The target was a STAS/SEC14 domain-containing protein from Gemmatimonadota.

Target sequence: MERTHFIEHQGRRILLLDYSGIRDAAEALREIQRSREIVARQPAGSVLVLTHVKDARYNTEVVQALKALVEHNRPYVKASAVVGLGGIQQAIYRTILLFSRRVLKTFDDLEAAKDWLVVQ

The site was a mostly helical surface on which nonpolar side chains lay beside arginines. The starting design, a helical minibinder of 72 residues, met it with its first and third helices.

Starting sequence: SIVDEYIDLGEFIRALIKDKNDKEFNKLYKKYMKLAKELDKAIKEGDYDKAKKLIKKLQKVALKMLSILRNQ

Co-folded model of the target and the binder:
Amino acid sequence: MERTHFIEHQGRRILLLDYSGIRDAAEALREIQRSREIVARQPAGSVLVLTHVKDARYNTEVVQALKALVEHNRPYVKASAVVGLGGIQQAIYRTILLFSRRVLKTFDDLEAAKDWLVVQ
Amino acid sequence: SIVDEYIDLGEFIRALIKDKNDKEFNKLYKKYMKLAKELDKAIKEGDYDKAKKLIKKLQKVALKMLSILRNQ
Repeated sequence: MERTHFIEHQGRRILLLDYSGIRDAAEALREIQRSREIVARQPAGSVLVLTHVKDARYNTEVVQALKALVEHNRPYVKASAVVGLGGIQQAIYRTILLFSRRVLKTFDDLEAAKDWLVVQ
Repeated sequence: SIVDEYIDLGEFIRALIKDKNDKEFNKLYKKYMKLAKELDKAIKEGDYDKAKKLIKKLQKVALKMLSILRNQ
């Protein structure tokens, strides 16, 4: 199964961006680019995004690519949930997303994230 | 509100700082909370040009606080 794909939860579609366990920066960059392309096909303001990053490795280049992805996705995303961030990483991510004015929350578990997304 | 979101972010970053007596961080945090109060006032007065400038200042201070957090 592709890492970026739609899942269904309670009758609503959620776009899963599954970066979990990726430790190779080149792989992360390829998956981020694929996610960018999929989002660009969606109607404006329509996408419920769930980003899963548990055990992922970040370098400067991957962080910059994630920042660019957030800005690119802005016109398409209705709400965004992130699962798997550590404390400092969560502070970094919350900072980036607040600056871009996105509806976003972070969660410790995928089911809580899905439940929140489908009522947005 | 956007003001509450900036306040929540600052409080979250502060909670993760190991040295609660870090003078540089505490100076930045005090400045950050003052700017958040000024932003709230600007929004309530409808001064959206001032609010935009205050948001840019808040963002710069947040990045400095985040830098200290990352380097601890």

Together, these helices covered the target from Gly87 to Arg101. All structures and binding outcomes described here were computed, and none of the binders was made or assayed. Each variant was built on the best design so far, termed the working design, and compared with it.

## Variant 1: position 9

The first variant carried phenylalanine in place of Leu9, a first-helix residue that rested against the target's Arg94, Thr95 and Leu98. With this mutation, the binder was predicted to grip the target less well. No reliable pose emerged, although the aromatic ring may have been too bulky for the space.

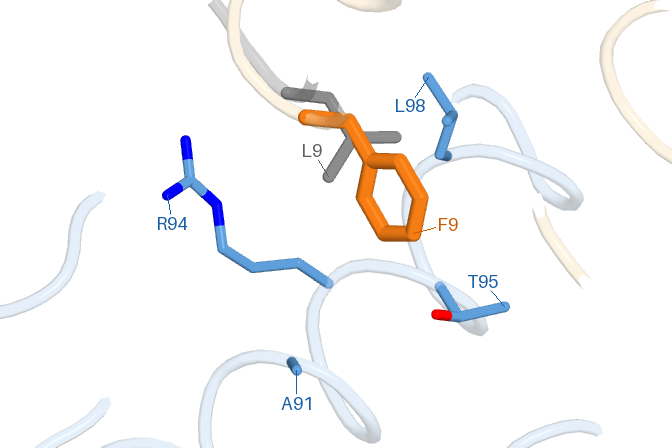
Phenylalanine (orange) in place of Leu9 (gray), with target residues Ala91, Arg94, Thr95 and Leu98 (blue). Throughout, dashed lines are the polar contacts of just the one model drawn; only those that persist from model to model count as bonds in the text.

## Variant 2: position 9

Valine in place of Leu9 put a smaller residue opposite the same target patch. Of the two designs, the working design was the better predicted binder. The variant's placement was uncertain; valine's shorter reach and weaker preference for helices were both plausible causes.

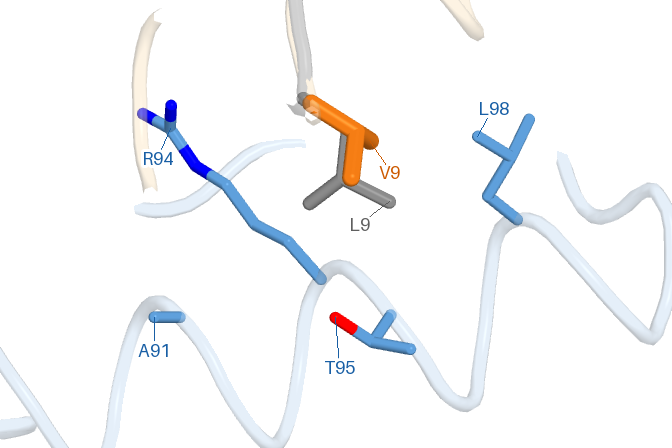
Valine in place of Leu9, overlaid on the earlier pose beside target Ala91, Arg94, Thr95 and Leu98.

## Variant 3: positions 12 and 69

This variant combined aspartate in place of Phe12, which lay against target Gln90, Ala91 and Arg94, with tryptophan in place of Leu69, which touched target Ile88. The pair amounted to a downgrade in predicted binding. Without a dependable structure or separate variants, neither mutation could be held responsible.

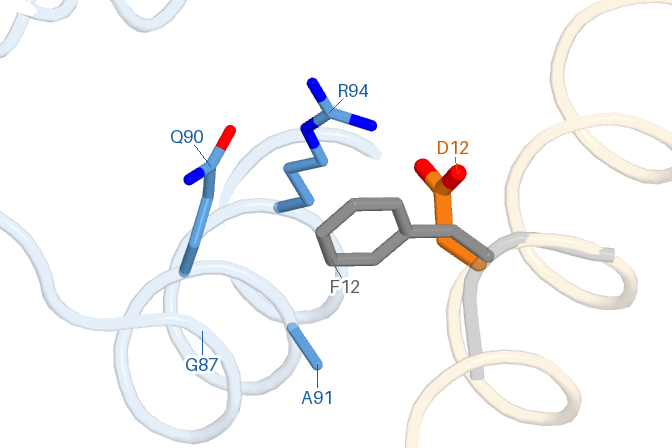
Aspartate in place of Phe12, overlaid on the earlier pose beside target Gly87, Gln90, Ala91 and Arg94.

## Variant 4: positions 9 and 12

Serine in place of Leu9 and histidine in place of Phe12 altered neighbours that together covered target Gln90, Ala91, Arg94, Thr95 and Leu98. Predicted affinity was lower than that of the working design. The new contacts could not be assigned, but the first helix had probably lost useful nonpolar surface.

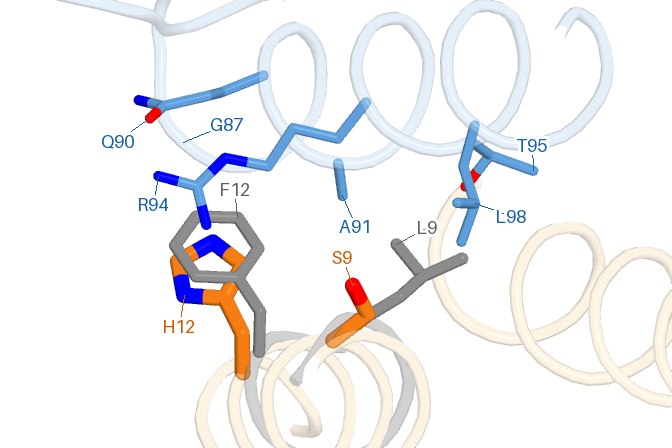
Serine and histidine in place of Leu9 and Phe12, overlaid on the earlier pose near target Gln90, Ala91, Arg94 and Leu98.

## Variant 5: position 59

Lysine in place of Gln59 changed a third-helix residue that touched target Phe99. With lysine there, the binder was expected to hold the target more weakly. Its binding position was unresolved, though a charged group may have been unwelcome near this nonpolar surface.

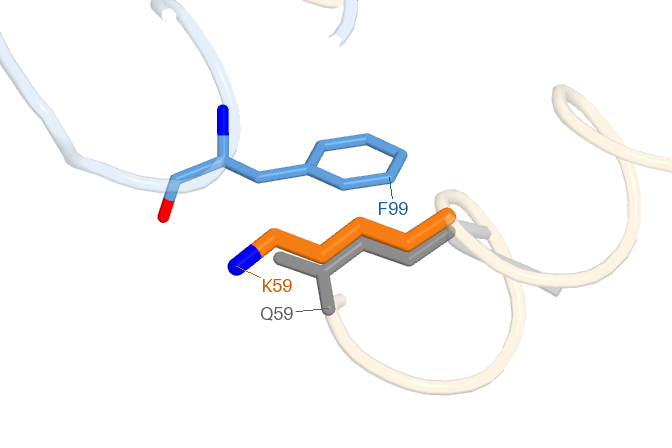
Lysine in place of Gln59, overlaid on the earlier pose beside target Phe99.

## Variant 6: positions 12 and 66

Leucine in place of Phe12 was paired with glutamine in place of Leu66. On the target, the former residue had met Gln90, Ala91 and Arg94, and the latter Ala91, Ile92 and Thr95. Between variant and working design, the prediction favored the working design. No trustworthy pose resulted. Burying a polar amide at position 66 might have been costly, but that mutation was not isolated.

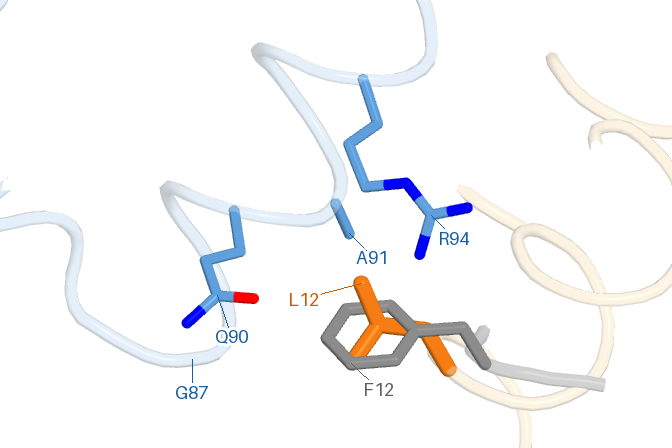
Leucine in place of Phe12, with target Gly87, Gln90, Ala91 and Arg94.

## Variant 7: positions 9 and 12

Glutamine in place of Leu9 and aspartate in place of Phe12 replaced side chains that packed around target Arg94. The combination was a large downgrade in modelled binding. The complex could not be placed with confidence, perhaps because this stretch of the first helix had become too polar to pack.

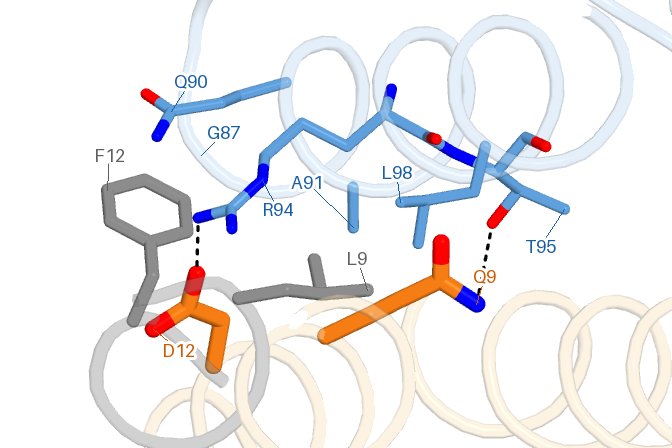
Glutamine and aspartate in place of Leu9 and Phe12, with target residues including Ala91, Arg94, Thr95 and Leu98.

## Variant 8: positions 59 and 67

Tryptophan in place of Gln59, which touched only Phe99 of the target, came with aspartate in place of Ser67, which had no stable contact. Predicted affinity was far higher, and this variant became the working design.

Trp59 spread across target Gln64, Lys67, Thr95 and Phe99, whereas Asp67 only grazed target Thr60. The binder's Ile55 and Leu58 now reached target Phe99, its Leu63 moved from that ring to target Val63, and its Leu16 left target Gly87. The broad indole probably helped by bridging two helical segments of the target, although this comparison alone did not separate the mutations.

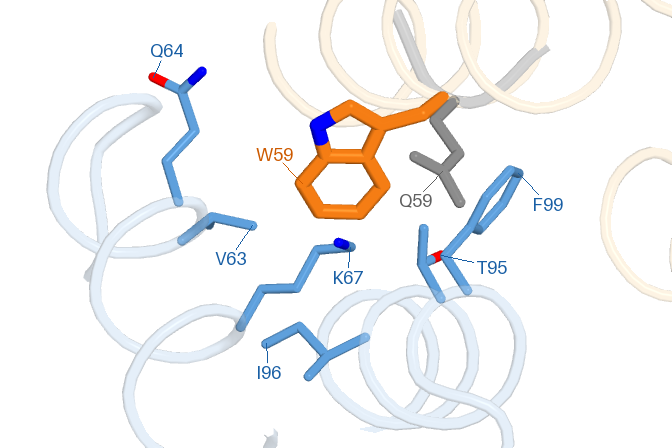
Tryptophan in place of Gln59, with the old binder overlaid on the new pose near target Gln64, Lys67, Thr95 and Phe99.

## Variant 9: positions 6 and 59

Isoleucine in place of Tyr6, which contacted target Leu98 and Phe99, accompanied lysine in place of the bridging Trp59. With both mutations, the binder's computed grip was far weaker. Ile6 kept the same partners, but Lys59 reached only target Phe99. The binder's Ala62 lost target Phe99 and its Leu63 lost target Val63 and Gln64, while its Leu16 regained target Gly87. These losses pointed tentatively to position 59.

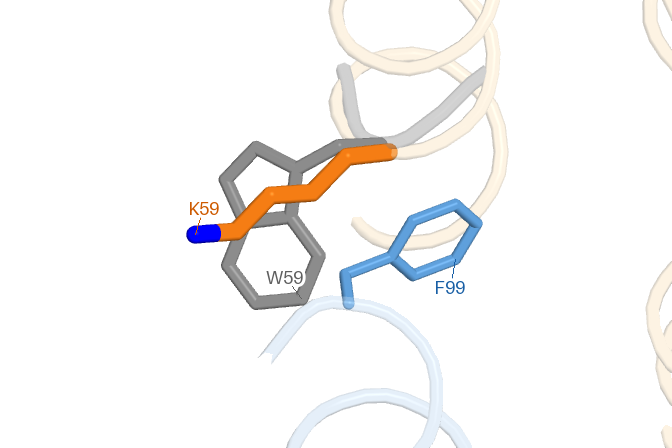
Lysine in place of Trp59, with the old binder overlaid on the new pose beside target Phe99.

## Variant 10: positions 38 and 59

This variant had lysine in place of Glu38, a second-helix residue without steady target contact, and phenylalanine in place of Trp59, which spanned target Gln64, Lys67, Thr95 and Phe99. Of the two designs, the working design was predicted to bind better. Phe59 retained those partners except Gln64, binder Ala62 lost target Phe99, and Lys38 stayed out of contact. The smaller ring seemed an incomplete substitute for indole, though an effect of the charge reversal could not be excluded.

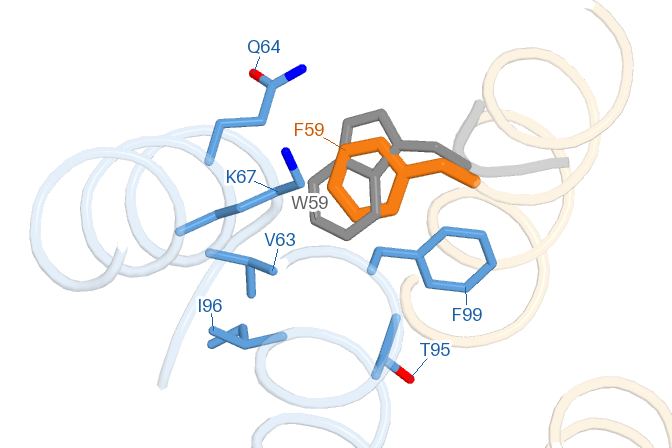
Phenylalanine in place of Trp59, with target residues including Gln64, Lys67, Thr95 and Phe99.

## Variant 11: position 59

Lysine in place of Trp59, the residue linking the target's two helical segments, was next introduced alone. It represented a large downgrade in predicted binding. Lys59 touched only target Phe99, from which the binder's Ile55, Leu58 and Ala62 withdrew, and binder Leu16 and Leu63 resumed their starting contacts. Since Asp67 was still present, tryptophan appeared important for holding the newer arrangement.

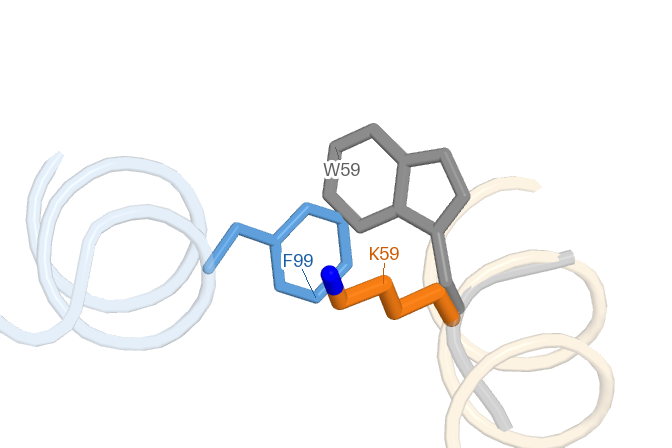
Lysine in place of Trp59 beside target Phe99, with the old binder superimposed on the new pose.

## Variant 12: positions 6 and 12

Arginine in place of Tyr6 and leucine in place of Phe12 replaced two aromatic residues, the first against target Leu98 and Phe99, the second against target Gln90, Ala91 and Arg94. Computed affinity was far below that of the working design. Of these partners, Arg6 kept only Phe99 and Leu12 only Ala91, while binder Ile55 and Ala62 lost target Phe99. Thinner packing was the likely cause, but each mutation's share was unknown.

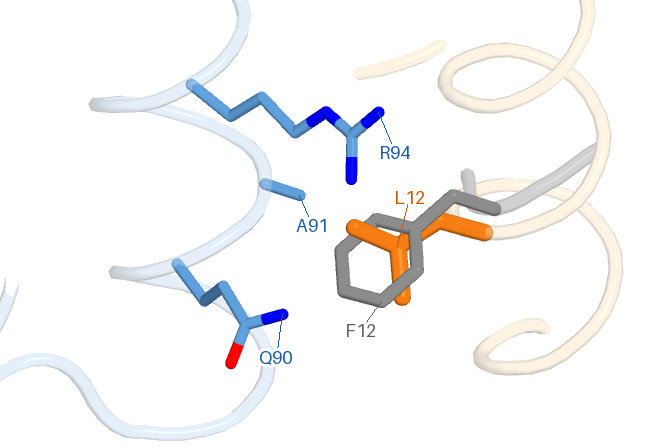
Leucine in place of Phe12, with target Gln90, Ala91 and Arg94.

## Variant 13: position 59

Aspartate in place of Trp59 put an acid where the indole had met target Gln64, Lys67, Thr95 and Phe99. With this mutation, the binder was predicted to hold the target far less well. No credible pose was obtained. Any attraction to target Lys67 apparently failed to compensate for the missing ring.

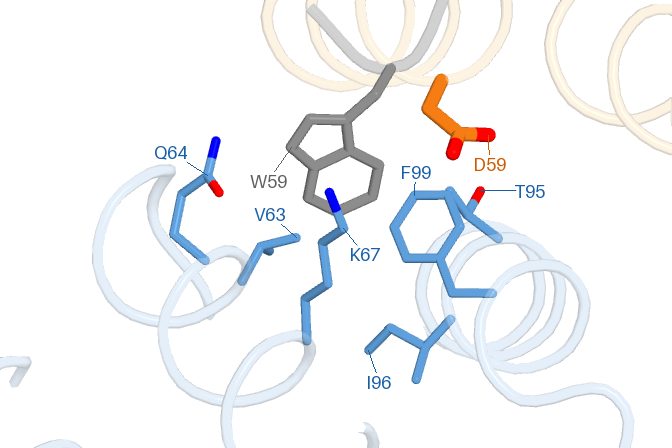
Aspartate in place of Trp59, with target residues including Gln64, Lys67, Thr95 and Phe99.

## Variant 14: position 43

Lysine in place of Ile43 changed a second-helix residue with no lasting target contact. Neither design was the better predicted binder, and the working design was retained. Lys43 also stayed clear of the target, which probably explained the indifference.

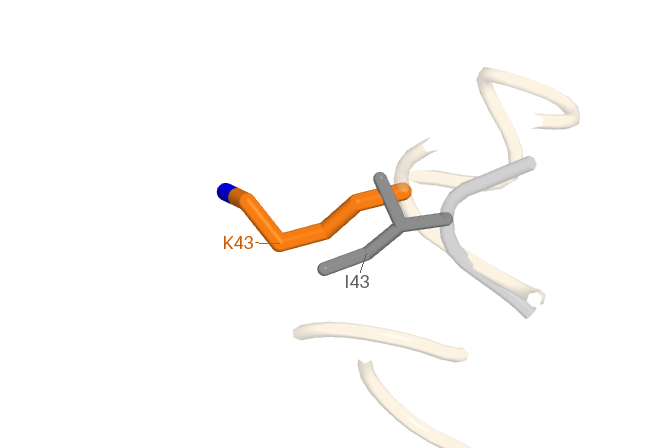
Lysine in place of Ile43, with no target residue near enough to be drawn.

## Variant 15: positions 12 and 58

Aspartate in place of Phe12, which met target Gln90, Ala91 and Arg94, was combined with histidine in place of Leu58, which met target Phe99. The pair was roughly neutral for predicted binding and was not carried forward.

Asp12 formed a salt bridge with target Arg94, and His58 still lay against target Phe99. Binder Trp59 exchanged target Gln64 for Ile96, and binder Leu66 lost target Ala91. The ion pair may have offset the lost aromatic packing. Asp12 had also appeared in two poorer variants, but with different accompanying mutations and without Trp59.

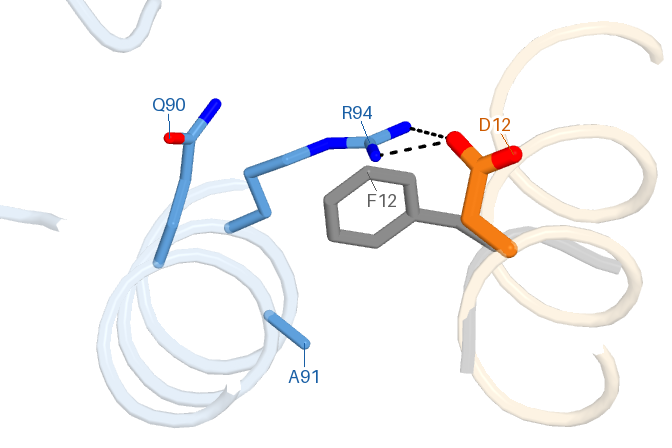
Aspartate in place of Phe12, with target Gln90, Ala91 and Arg94.

## Variant 16: position 70

Isoleucine in place of Arg70 altered the end of the third helix. In the working design, the arginine lay against target Tyr58 and Asn59 and hydrogen-bonded to the backbone of that tyrosine. Predicted affinity was far higher, and the variant became the working design.

Ile70 lost the hydrogen bond but kept both loop contacts and added target Ile92. Binder Asp67 settled against target Thr60, while Trp59 lost target Gln64. A compact nonpolar side chain probably suited this recess better than a flexible, charged one that was costly to remove from water.

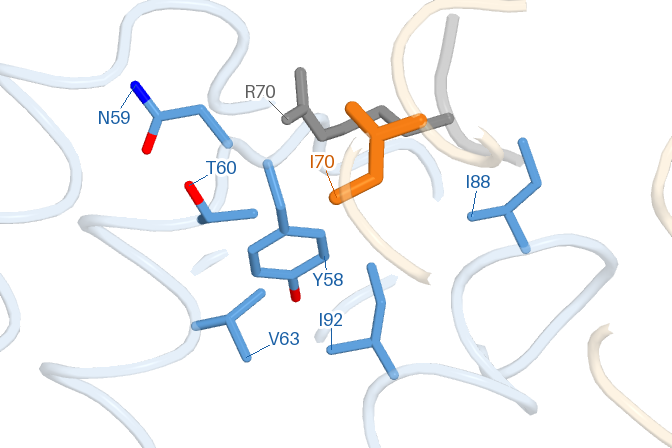
Isoleucine in place of Arg70, with target residues including Tyr58, Asn59, Thr60 and Ile92.

## The resulting design

The best design overall carried tryptophan in place of Gln59, aspartate in place of Ser67 and isoleucine in place of Arg70. It was predicted to bind far better than the starting design, with a confidently modelled interface.

Final sequence: SIVDEYIDLGEFIRALIKDKNDKEFNKLYKKYMKLAKELDKAIKEGDYDKAKKLIKKLWKVALKMLDILINQ

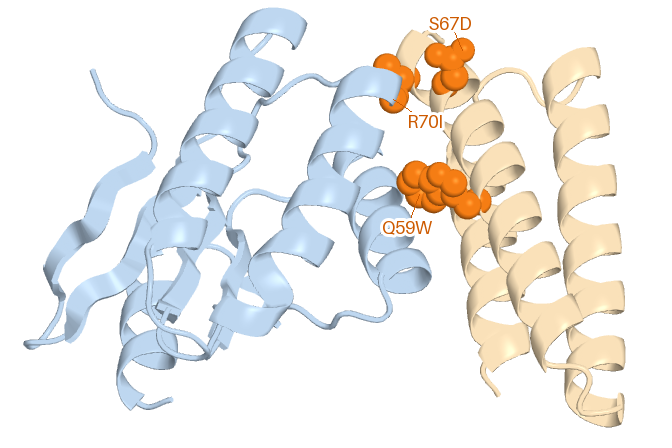
The final complex, with the target in pale blue, the binder in pale orange and side chains that differ from the start as orange spheres.

The predictions favored a largely nonpolar face anchored at two points on the binder's third helix. Position 59 did best with tryptophan, broad enough to span target Lys67, Thr95 and Phe99. Position 70 did better with isoleucine than with arginine against target Tyr58, Asn59 and Ile92, even at the cost of a hydrogen bond. Around these anchors, binder Ile55, Leu58 and Ala62 gathered on target Phe99, and binder Leu63, Leu66 and Leu69 continued the packing. The separate contributions of these residues, and of Asp67, were not established.

On the first helix, the predictions favored leucine at position 9 over phenylalanine or valine, at least in the starting design. They also supported keeping Tyr6 against target Leu98 and Phe99, and Phe12 against target Arg94, though neither was mutated alone and a salt-bridging Asp12 was tolerated in one setting. The changes they most clearly discouraged were lysine or aspartate at position 59, polar residues at both 9 and 12, and the joint replacement of the rings at 6 and 12 by arginine and leucine.